Editing a minibinder against a putative pterin-4-alpha-carbinolamine dehydratase

The target is a putative pterin-4-alpha-carbinolamine dehydratase from Piscirickettsiaceae, possibly one domain of the protein.

Target sequence: MTTEIALKDQSCETIEKGSKAMIIPRIESYLSQMPGWDVPLDYQTLTKTFSFKNYHQTVAFVNAITWVAHKEDHHPEICFGYNECKVILTTHSIKGISQNDFIMAAKIDALLD

Starting design: SLFYLFNEKMSKSDAFQFLLFELAIKKSDDDDVSDKDVLKYGMNEFKEFAKDSDDYDDDFVEFHENIFKKLIQ

A model of the two together, with the target as the first chain:
Amino acid sequence: MTTEIALKDQSCETIEKGSKAMIIPRIESYLSQMPGWDVPLDYQTLTKTFSFKNYHQTVAFVNAITWVAHKEDHHPEICFGYNECKVILTTHSIKGISQNDFIMAAKIDALLD
Amino acid sequence: SLFYLFNEKMSKSDAFQFLLFELAIKKSDDDDVSDKDVLKYGMNEFKEFAKDSDDYDDDFVEFHENIFKKLIQ
Repeated sequence: MTTEIALKDQSCETIEKGSKAMIIPRIESYLSQMPGWDVPLDYQTLTKTFSFKNYHQTVAFVNAITWVAHKEDHHPEICFGYNECKVILTTHSIKGISQNDFIMAAKIDALLD
Repeated sequence: SLFYLFNEKMSKSDAFQFLLFELAIKKSDDDDVSDKDVLKYGMNEFKEFAKDSDDYDDDFVEFHENIFKKLIQ
């Protein structure tokens, strides 16, 4: 029997110089647990688009993400309009995807559970 | 910055949302107040503002409260 801390309950950690980007089999394993998140063919970014009733809800969601990003010190690119918000996660220092990207994705998903 | 948020092309309700979160983030960095207390204060301030505003319907007030509750957890 294994007990694992859920991604949404983990904390982002500083990525040390020389760290390697997450390997593709591990990316695919996490992705299978995270509906709606996509990884483009270059495996550099983790993205999802969220839809809302109106601009007020979209803004509230964006603001909540900025709080999470501040507390975790891991900052997505956020593109939003009237009723959609696209979230783009990557770890620039390794030019790829890290555990931190999946932690952030899970915490962002949890805002809407 | 707060200069922002009060131009003639942004509604006061949208400006209030951005202001509320910017102030909460700044307070959490500079004060000996817990994150939960800052977020609860922000949630309560929004509710009081919404009571006197025609800009927010009940569905949005509930959505906004649910977001803050998720942050507080």

The 73-residue binder sits against a mostly helical surface. Its helix 2 runs along the target from Tyr55 to His70, and helix 3 meets target Trp67 and Lys71. A loop touches target His56, and helix 4 reaches from target Lys53 across Ala60 to Leu111 and Leu112. All structures and binding effects here are computed, and none has been tested by experiment. Edits always refer to binder residues, and each mutant is built on and compared with the current lead, initially the starting design.

1. Carrying Phe21Tyr + Tyr56Glu, the binder is predicted to bind about as well as the current lead, which stays. In helix 2, Tyr21 keeps the old ring's packing on target Asn63 and Ala64 and adds Trp67. In the loop, Glu56 loses the contact with target His56. Binder Asp59 gains a hydrogen bond to target Gln57, while contacts made by binder Asp14, Gln17 and Phe60 drop away. Gains and losses may cancel.

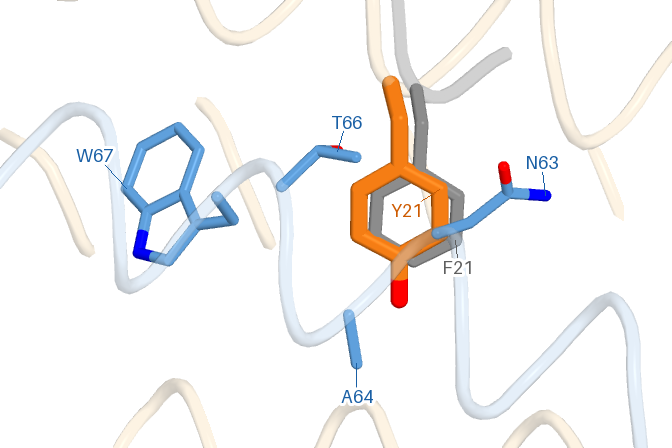
Phe21Tyr beside target Asn63, Ala64, Thr66 and Trp67, with the old side chain gray, the new one orange and target residues blue. Here and below, any dashes link polar atoms that lie close in one sampled model; some don't hold up in repeat predictions, and the text doesn't count them.

2. The change is Phe18His, and the predicted verdict is strongly destabilizing for binding. Phe18, in helix 2, only grazes target Asn63, yet the mutant has no reliable placement on the target. So slight a contact does not explain the loss. The hydrophobic ring may help support the binder's own structure.

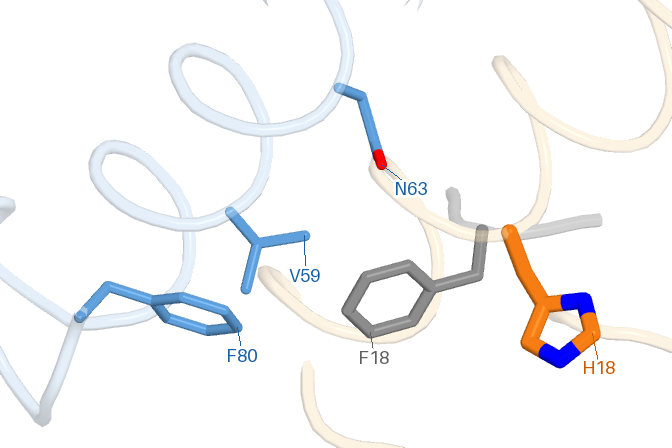
Phe18His overlaid on the lead's pose, near target Val59, Asn63 and Phe80.

3. Introducing Phe21Met + Phe63Lys sharply decreases predicted affinity. Phe21 lies against target Asn63 and Ala64, while Phe63, in helix 4, nestles among target Phe52, Gln57, Ala60 and Leu112. With both rings gone, no convincing complex emerges. A charged lysine seems poorly suited to that largely nonpolar patch, though the two edits cannot be separated.

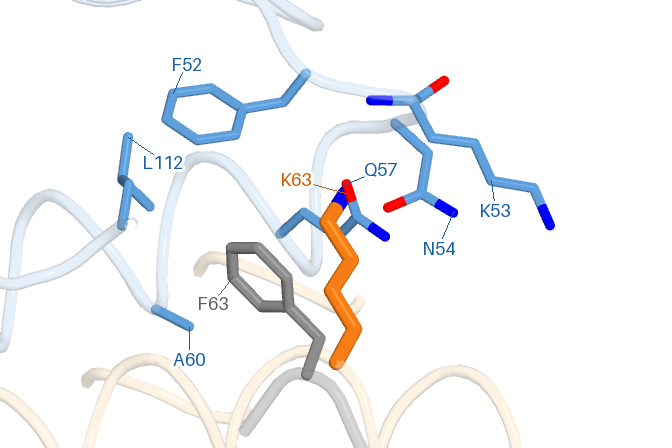
Phe63Lys overlaid on the lead's pose, among target Phe52, Lys53, Asn54, Gln57, Ala60 and Leu112.

4. On its own, Phe63Leu greatly destabilizes the modeled complex, leaving the binding position uncertain. Leucine is still hydrophobic, but it is smaller and lacks a flat face. The patch between target Phe52 and Leu112 therefore appears to need the size or shape of the ring.

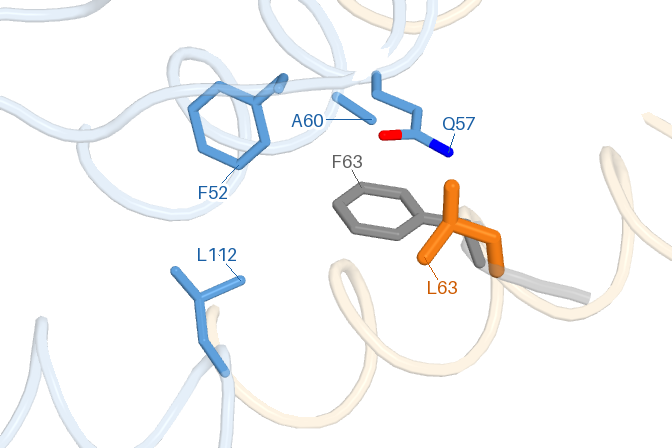
Phe63Leu overlaid on the lead's pose, among target Phe52, Gln57, Ala60 and Leu112.

5. All told, the Phe18Glu + Asp35Glu mutant is expected to bind much more weakly, and it finds no settled pose. Asp35, in helix 3, rests on target Trp67 and forms a salt bridge with Lys71, and glutamate keeps that charge on a longer arm. Since replacing Phe18 alone is already costly, the loss says little about Glu35.

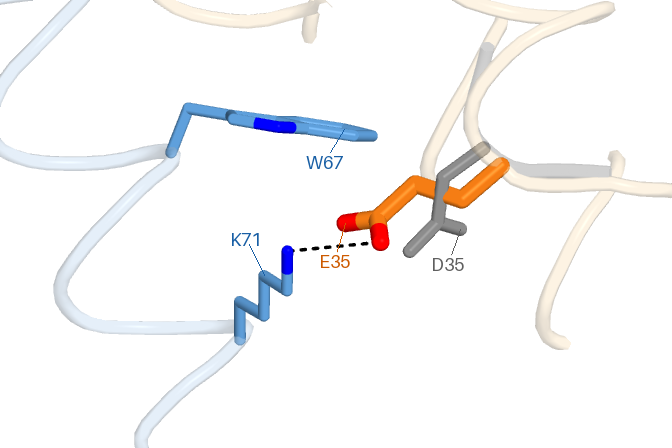
Asp35Glu beside target Trp67 and Lys71.

6. Carrying Tyr56Met + Leu71Ile, the binder is predicted to be far weaker than the current lead. Tyr56 leans on target His56, and Leu71, in helix 4, fits among target Ala64, Trp67 and Leu111. The mutant cannot be placed with confidence. Isoleucine branches closer to the backbone and may fit that space poorly, but the missing loop ring could also contribute.

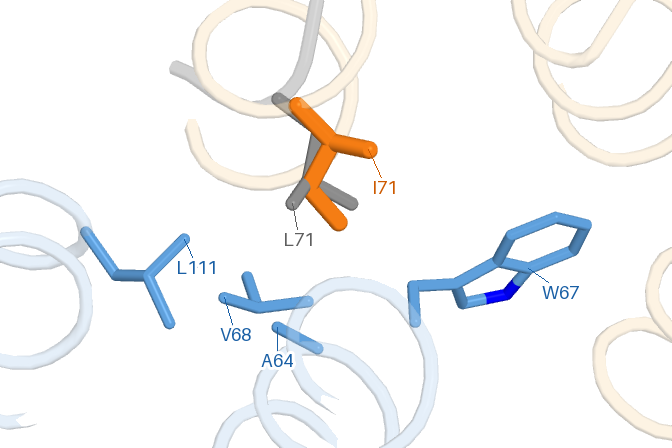
Leu71Ile among target Ala64, Trp67, Val68 and Leu111.

7. For Gln17Asn + Tyr56Phe, the computed verdict is strongly destabilizing. Gln17, in helix 2, packs against target Val59 and makes a hydrogen bond involving backbone with target Asn63. Asparagine offers the same amide with less reach, while Phe56 keeps the loop's ring without its hydroxyl. No dependable pose remains, and this pair alone cannot show which edit is responsible.

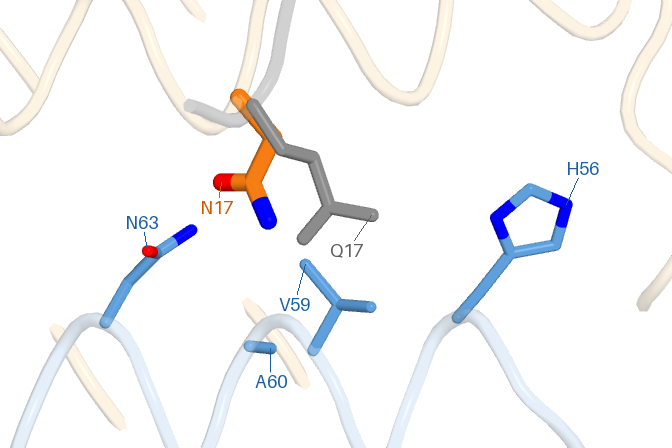
Gln17Asn near target His56, Val59, Ala60 and Asn63.

8. Introducing Ile25Phe + Asp59Lys greatly lowers expected affinity, and the model no longer settles on a complex. Ile25, in helix 2, fits against target Thr66, Trp67 and His70, where a ring may be too bulky. Asp59, in helix 4, pairs with target Lys53, so lysine would turn attraction into repulsion. Either could account for the loss.

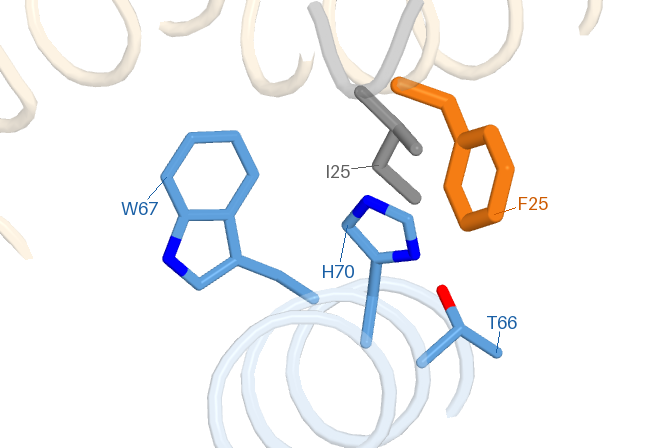
Ile25Phe overlaid on the lead's pose, beside target Thr66, Trp67 and His70.

9. Together, Lys9Asn + Asp14Val stabilize the modeled complex, and this mutant becomes the current lead. Position 9, in helix 1, has no lasting target contact before or after. In helix 2, Val14 keeps the packing on target Tyr55 but gives up aspartate's hydrogen bond to target His56. A nonpolar neighbor may suit the tyrosine ring better than a charge does, although Asn9 could contribute indirectly.

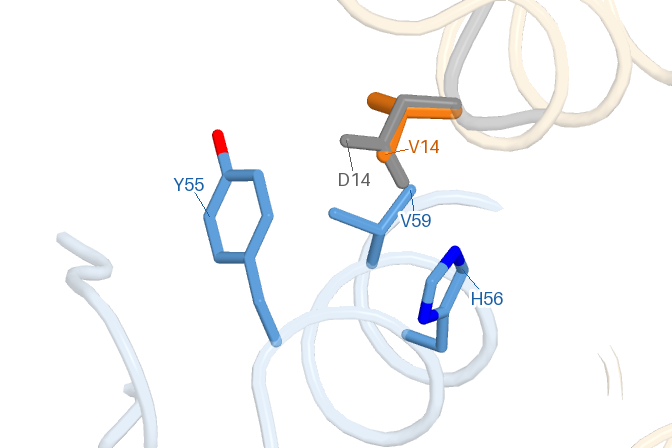
Asp14Val beside target Tyr55, His56 and Val59.

10. The Phe21Asn mutant is predicted to bind the target far more weakly, with no trustworthy pose. In the current lead, Phe21 covers target Asn63 and Trp67, and a small polar amide probably cannot replace that surface. This fits the earlier mutants, in which tyrosine is tolerated here and the pair containing methionine is not.

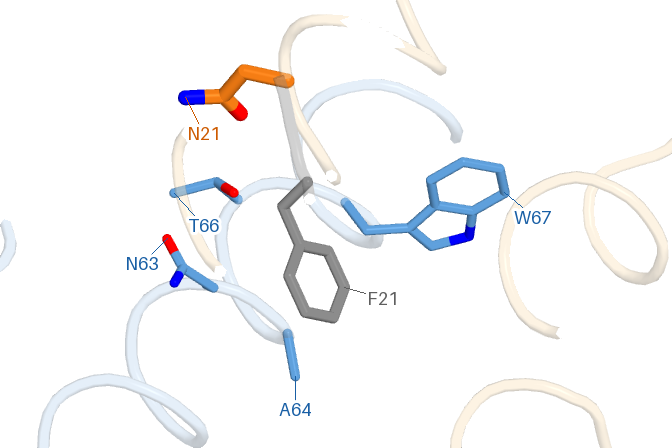
Phe21Asn overlaid on the lead's pose, near target Asn63, Ala64, Thr66 and Trp67.

11. Carrying Phe3Trp + Leu71Tyr, the binder is expected to be much weaker than the current lead, and its placement becomes unclear. Phe3, in helix 1, makes no persistent target contact. Tyr71 would bring a larger ring and a hydroxyl into leucine's space among target Ala64, Trp67 and Leu111. Crowding is plausible, but Trp3 might also disturb the binder's fold.

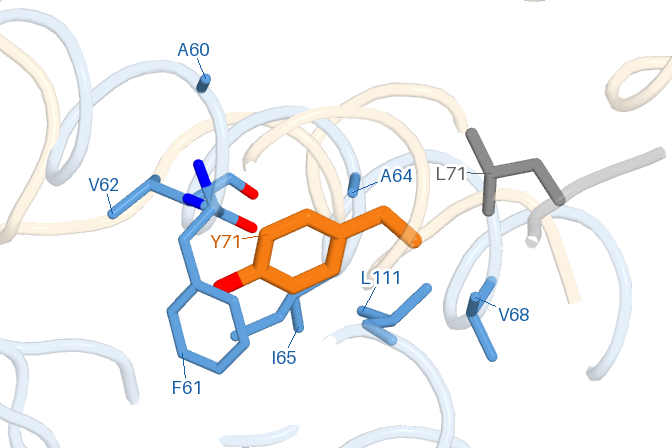
Leu71Tyr overlaid on the lead's pose, near target Ala60, Phe61, Val62, Ala64, Ile65, Val68 and Leu111.

12. For Phe18His + Phe60Leu, the predicted verdict is destabilizing. His18 trades packing on target Val59 and Asn63 for a hydrogen bond to Asn63. In helix 4, Leu60 still touches target His56 but loses Gln57 and Ala60. Binder Val14 and Gln17 pick up some packing, while Gln17 loses its hydrogen bonds to target Ala60 and Asn63. Reduced coverage by both rings may explain the decline. The contacts do not show why His18 permits a defined pose here but not in mutant 2.

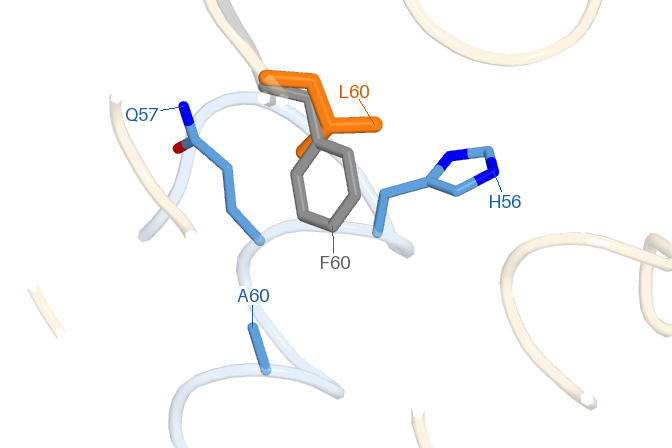
Phe60Leu beside target His56, Gln57 and Ala60.

13. Introducing Tyr56Phe greatly increases predicted affinity, and the mutant becomes the current lead. The loop's ring packs on target His56 as before, and binder Gln17 loses a hydrogen bond to the backbone of target Ala60, so the contacts do not explain the gain. Perhaps the hydroxyl is costly to shield from water. The result points to Gln17Asn as the likelier problem in mutant 7, although the lead differs.

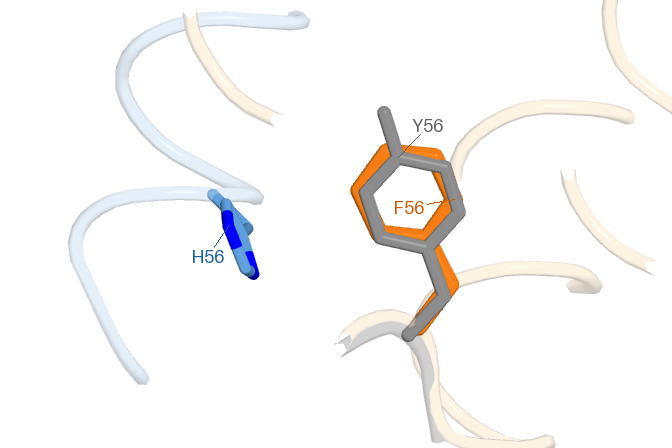
Tyr56Phe beside target His56.

14. The pair Ser13Pro + Phe56Leu strongly destabilizes the computed complex. In helix 2, Pro13 lacks the hydrogen bond that serine makes to target His56, and Leu56 no longer holds against that histidine. Binder Gln17 gains packing on target Ala60 but loses hydrogen bonds to His56 and Asn63, and binder Ser28 loses its bond to target Lys71. The disturbance seems to spread along helix 2, with neither edit isolated.

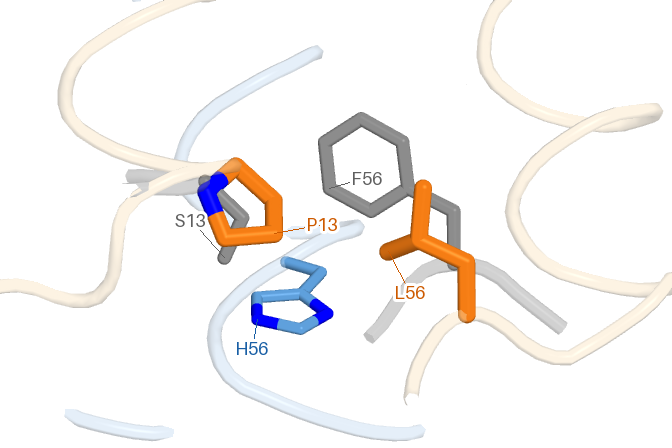
Ser13Pro + Phe56Leu beside target His56.

15. All told, the Gln17Asn + Asp35Phe mutant is expected to bind far more weakly, and no credible pose is found. In the current lead, Gln17 spans target His56, Val59 and Asn63, a stretch that asparagine may be too short to cover. Phe35 can offer target Lys71 neither a salt bridge nor a conventional hydrogen bond. Both mutants containing Asn17 fare badly, but each carries another edit.

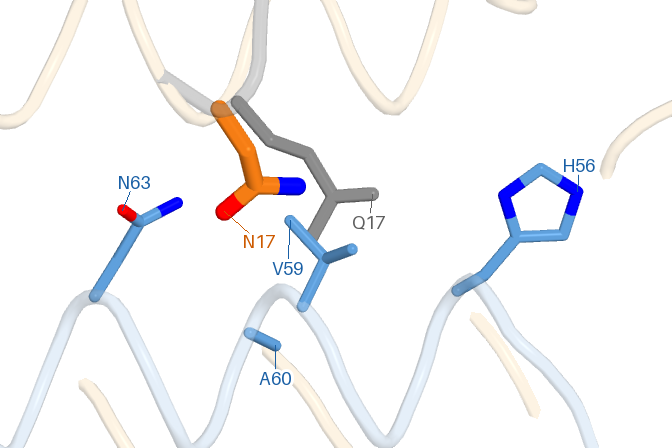
Gln17Asn near target His56, Val59, Ala60 and Asn63.

16. Carrying Asp59Glu + His64Gln, the binder is predicted to be stronger and takes over as the current lead. Glu59 keeps the salt bridge to target Lys53, and its longer side chain also packs against that lysine. Gln64, also in helix 4, only brushes target Ala60, on which histidine rests. Binder Ile67 now reaches Ala60, and binder Gln17 gains a hydrogen bond to target His56 as Ser13 loses one. Binder Phe18 and Phe21 shed some packing. Glutamate's reach may help, but the gain belongs to the pair.

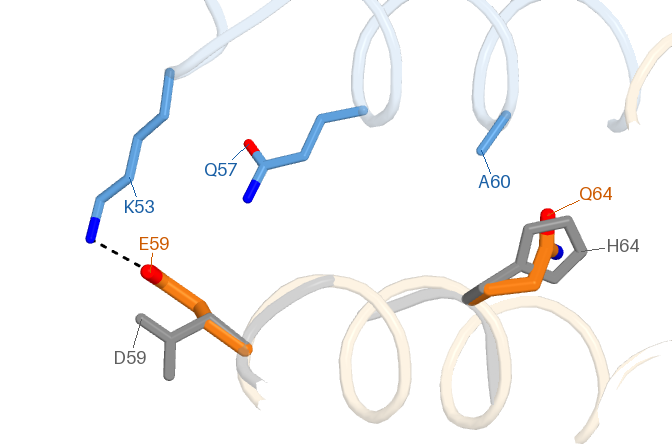
Asp59Glu + His64Gln near target Lys53, Gln57 and Ala60.

17. For Ala24Val + Phe56His, the modeled verdict is destabilizing. Val24, in helix 2, touches target Trp67 just as alanine does. The binder's new histidine makes no steady contact with target His56. Binder Gln17 also loses a hydrogen bond to that target residue, and binder Phe60 slips off target Gln57 and Ala60. The losses cluster near the loop, suggesting that the polar ring fits less well, though Val24 may play a part.

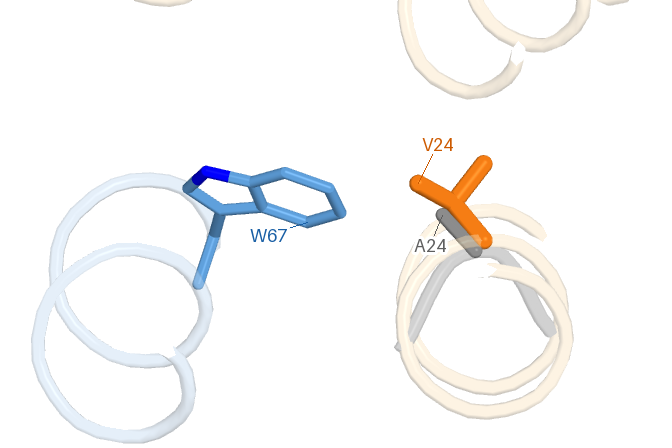
Ala24Val beside target Trp67.

18. Introducing Asp35Asn leaves predicted affinity about unchanged, and the current lead stays. Asn35 keeps the packing on target Trp67 and Lys71 and replaces the salt bridge to Lys71 with a hydrogen bond. The charge thus appears dispensable when a polar group of similar size takes its place.

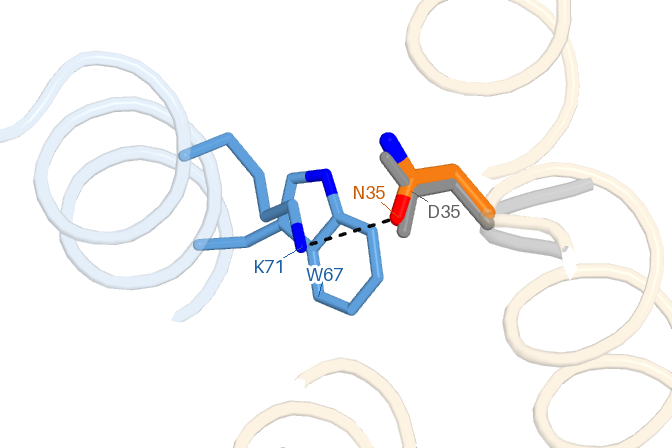
Asp35Asn beside target Trp67 and Lys71.

19. The edit Leu39Tyr greatly destabilizes the predicted complex. Leu39, in helix 3, packs on target Trp67, whereas Tyr39 finds no stable target contact. Binder Ser28 and Asp35 each lose a contact with target Lys71, and binder Ser13 replaces Gln17 in a hydrogen bond to target His56. The larger ring probably does not fit beside the tryptophan and unsettles its neighbors.

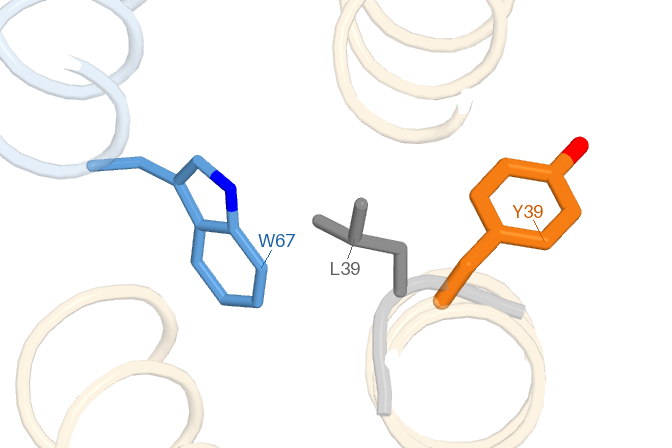
Leu39Tyr beside target Trp67.

The best design overall is mutant 16, which carries Lys9Asn + Asp14Val + Tyr56Phe + Asp59Glu + His64Gln. It is predicted to bind far better than the starting design, with a confidently modeled interface.

Final design: SLFYLFNENMSKSVAFQFLLFELAIKKSDDDDVSDKDVLKYGMNEFKEFAKDSDDFDDEFVEFQENIFKKLIQ

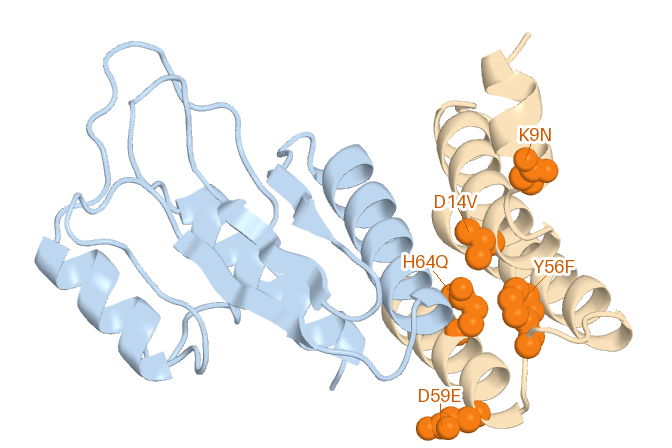
The final complex, with the target pale blue, the binder pale orange and the side chains that differ from the start as orange spheres.

The predictions favor a close-fitting, largely nonpolar surround for target Trp67, supplied by binder Phe21, Ala24, Ile25, Val38, Leu39 and Leu71. Position 21 appears to want an aromatic ring, and position 39 prefers leucine to tyrosine. Ile25 and Leu71 are best kept, though the evidence comes only from paired edits.

Further along the site, the models favor phenylalanine at binder position 63, against target Phe52 and Leu112, and at position 56, against target His56. The latter gives a large predicted gain over tyrosine, although one paired mutant loses this contact without a net cost. Binder Phe18 and, less certainly, Phe60 are also worth retaining, and Val14 beside target Tyr55 comes from a favorable pair.

Among polar contacts, the predictions favor glutamine's reach at binder position 17, an acid at 59 facing target Lys53 (glutamate, alongside Gln64), and either aspartate or asparagine at 35 facing target Lys71. They argue against swapping the interface phenylalanines for smaller or charged residues, crowding target Trp67 with new rings at positions 25, 39 or 71, and pointing a positive charge at target Lys53.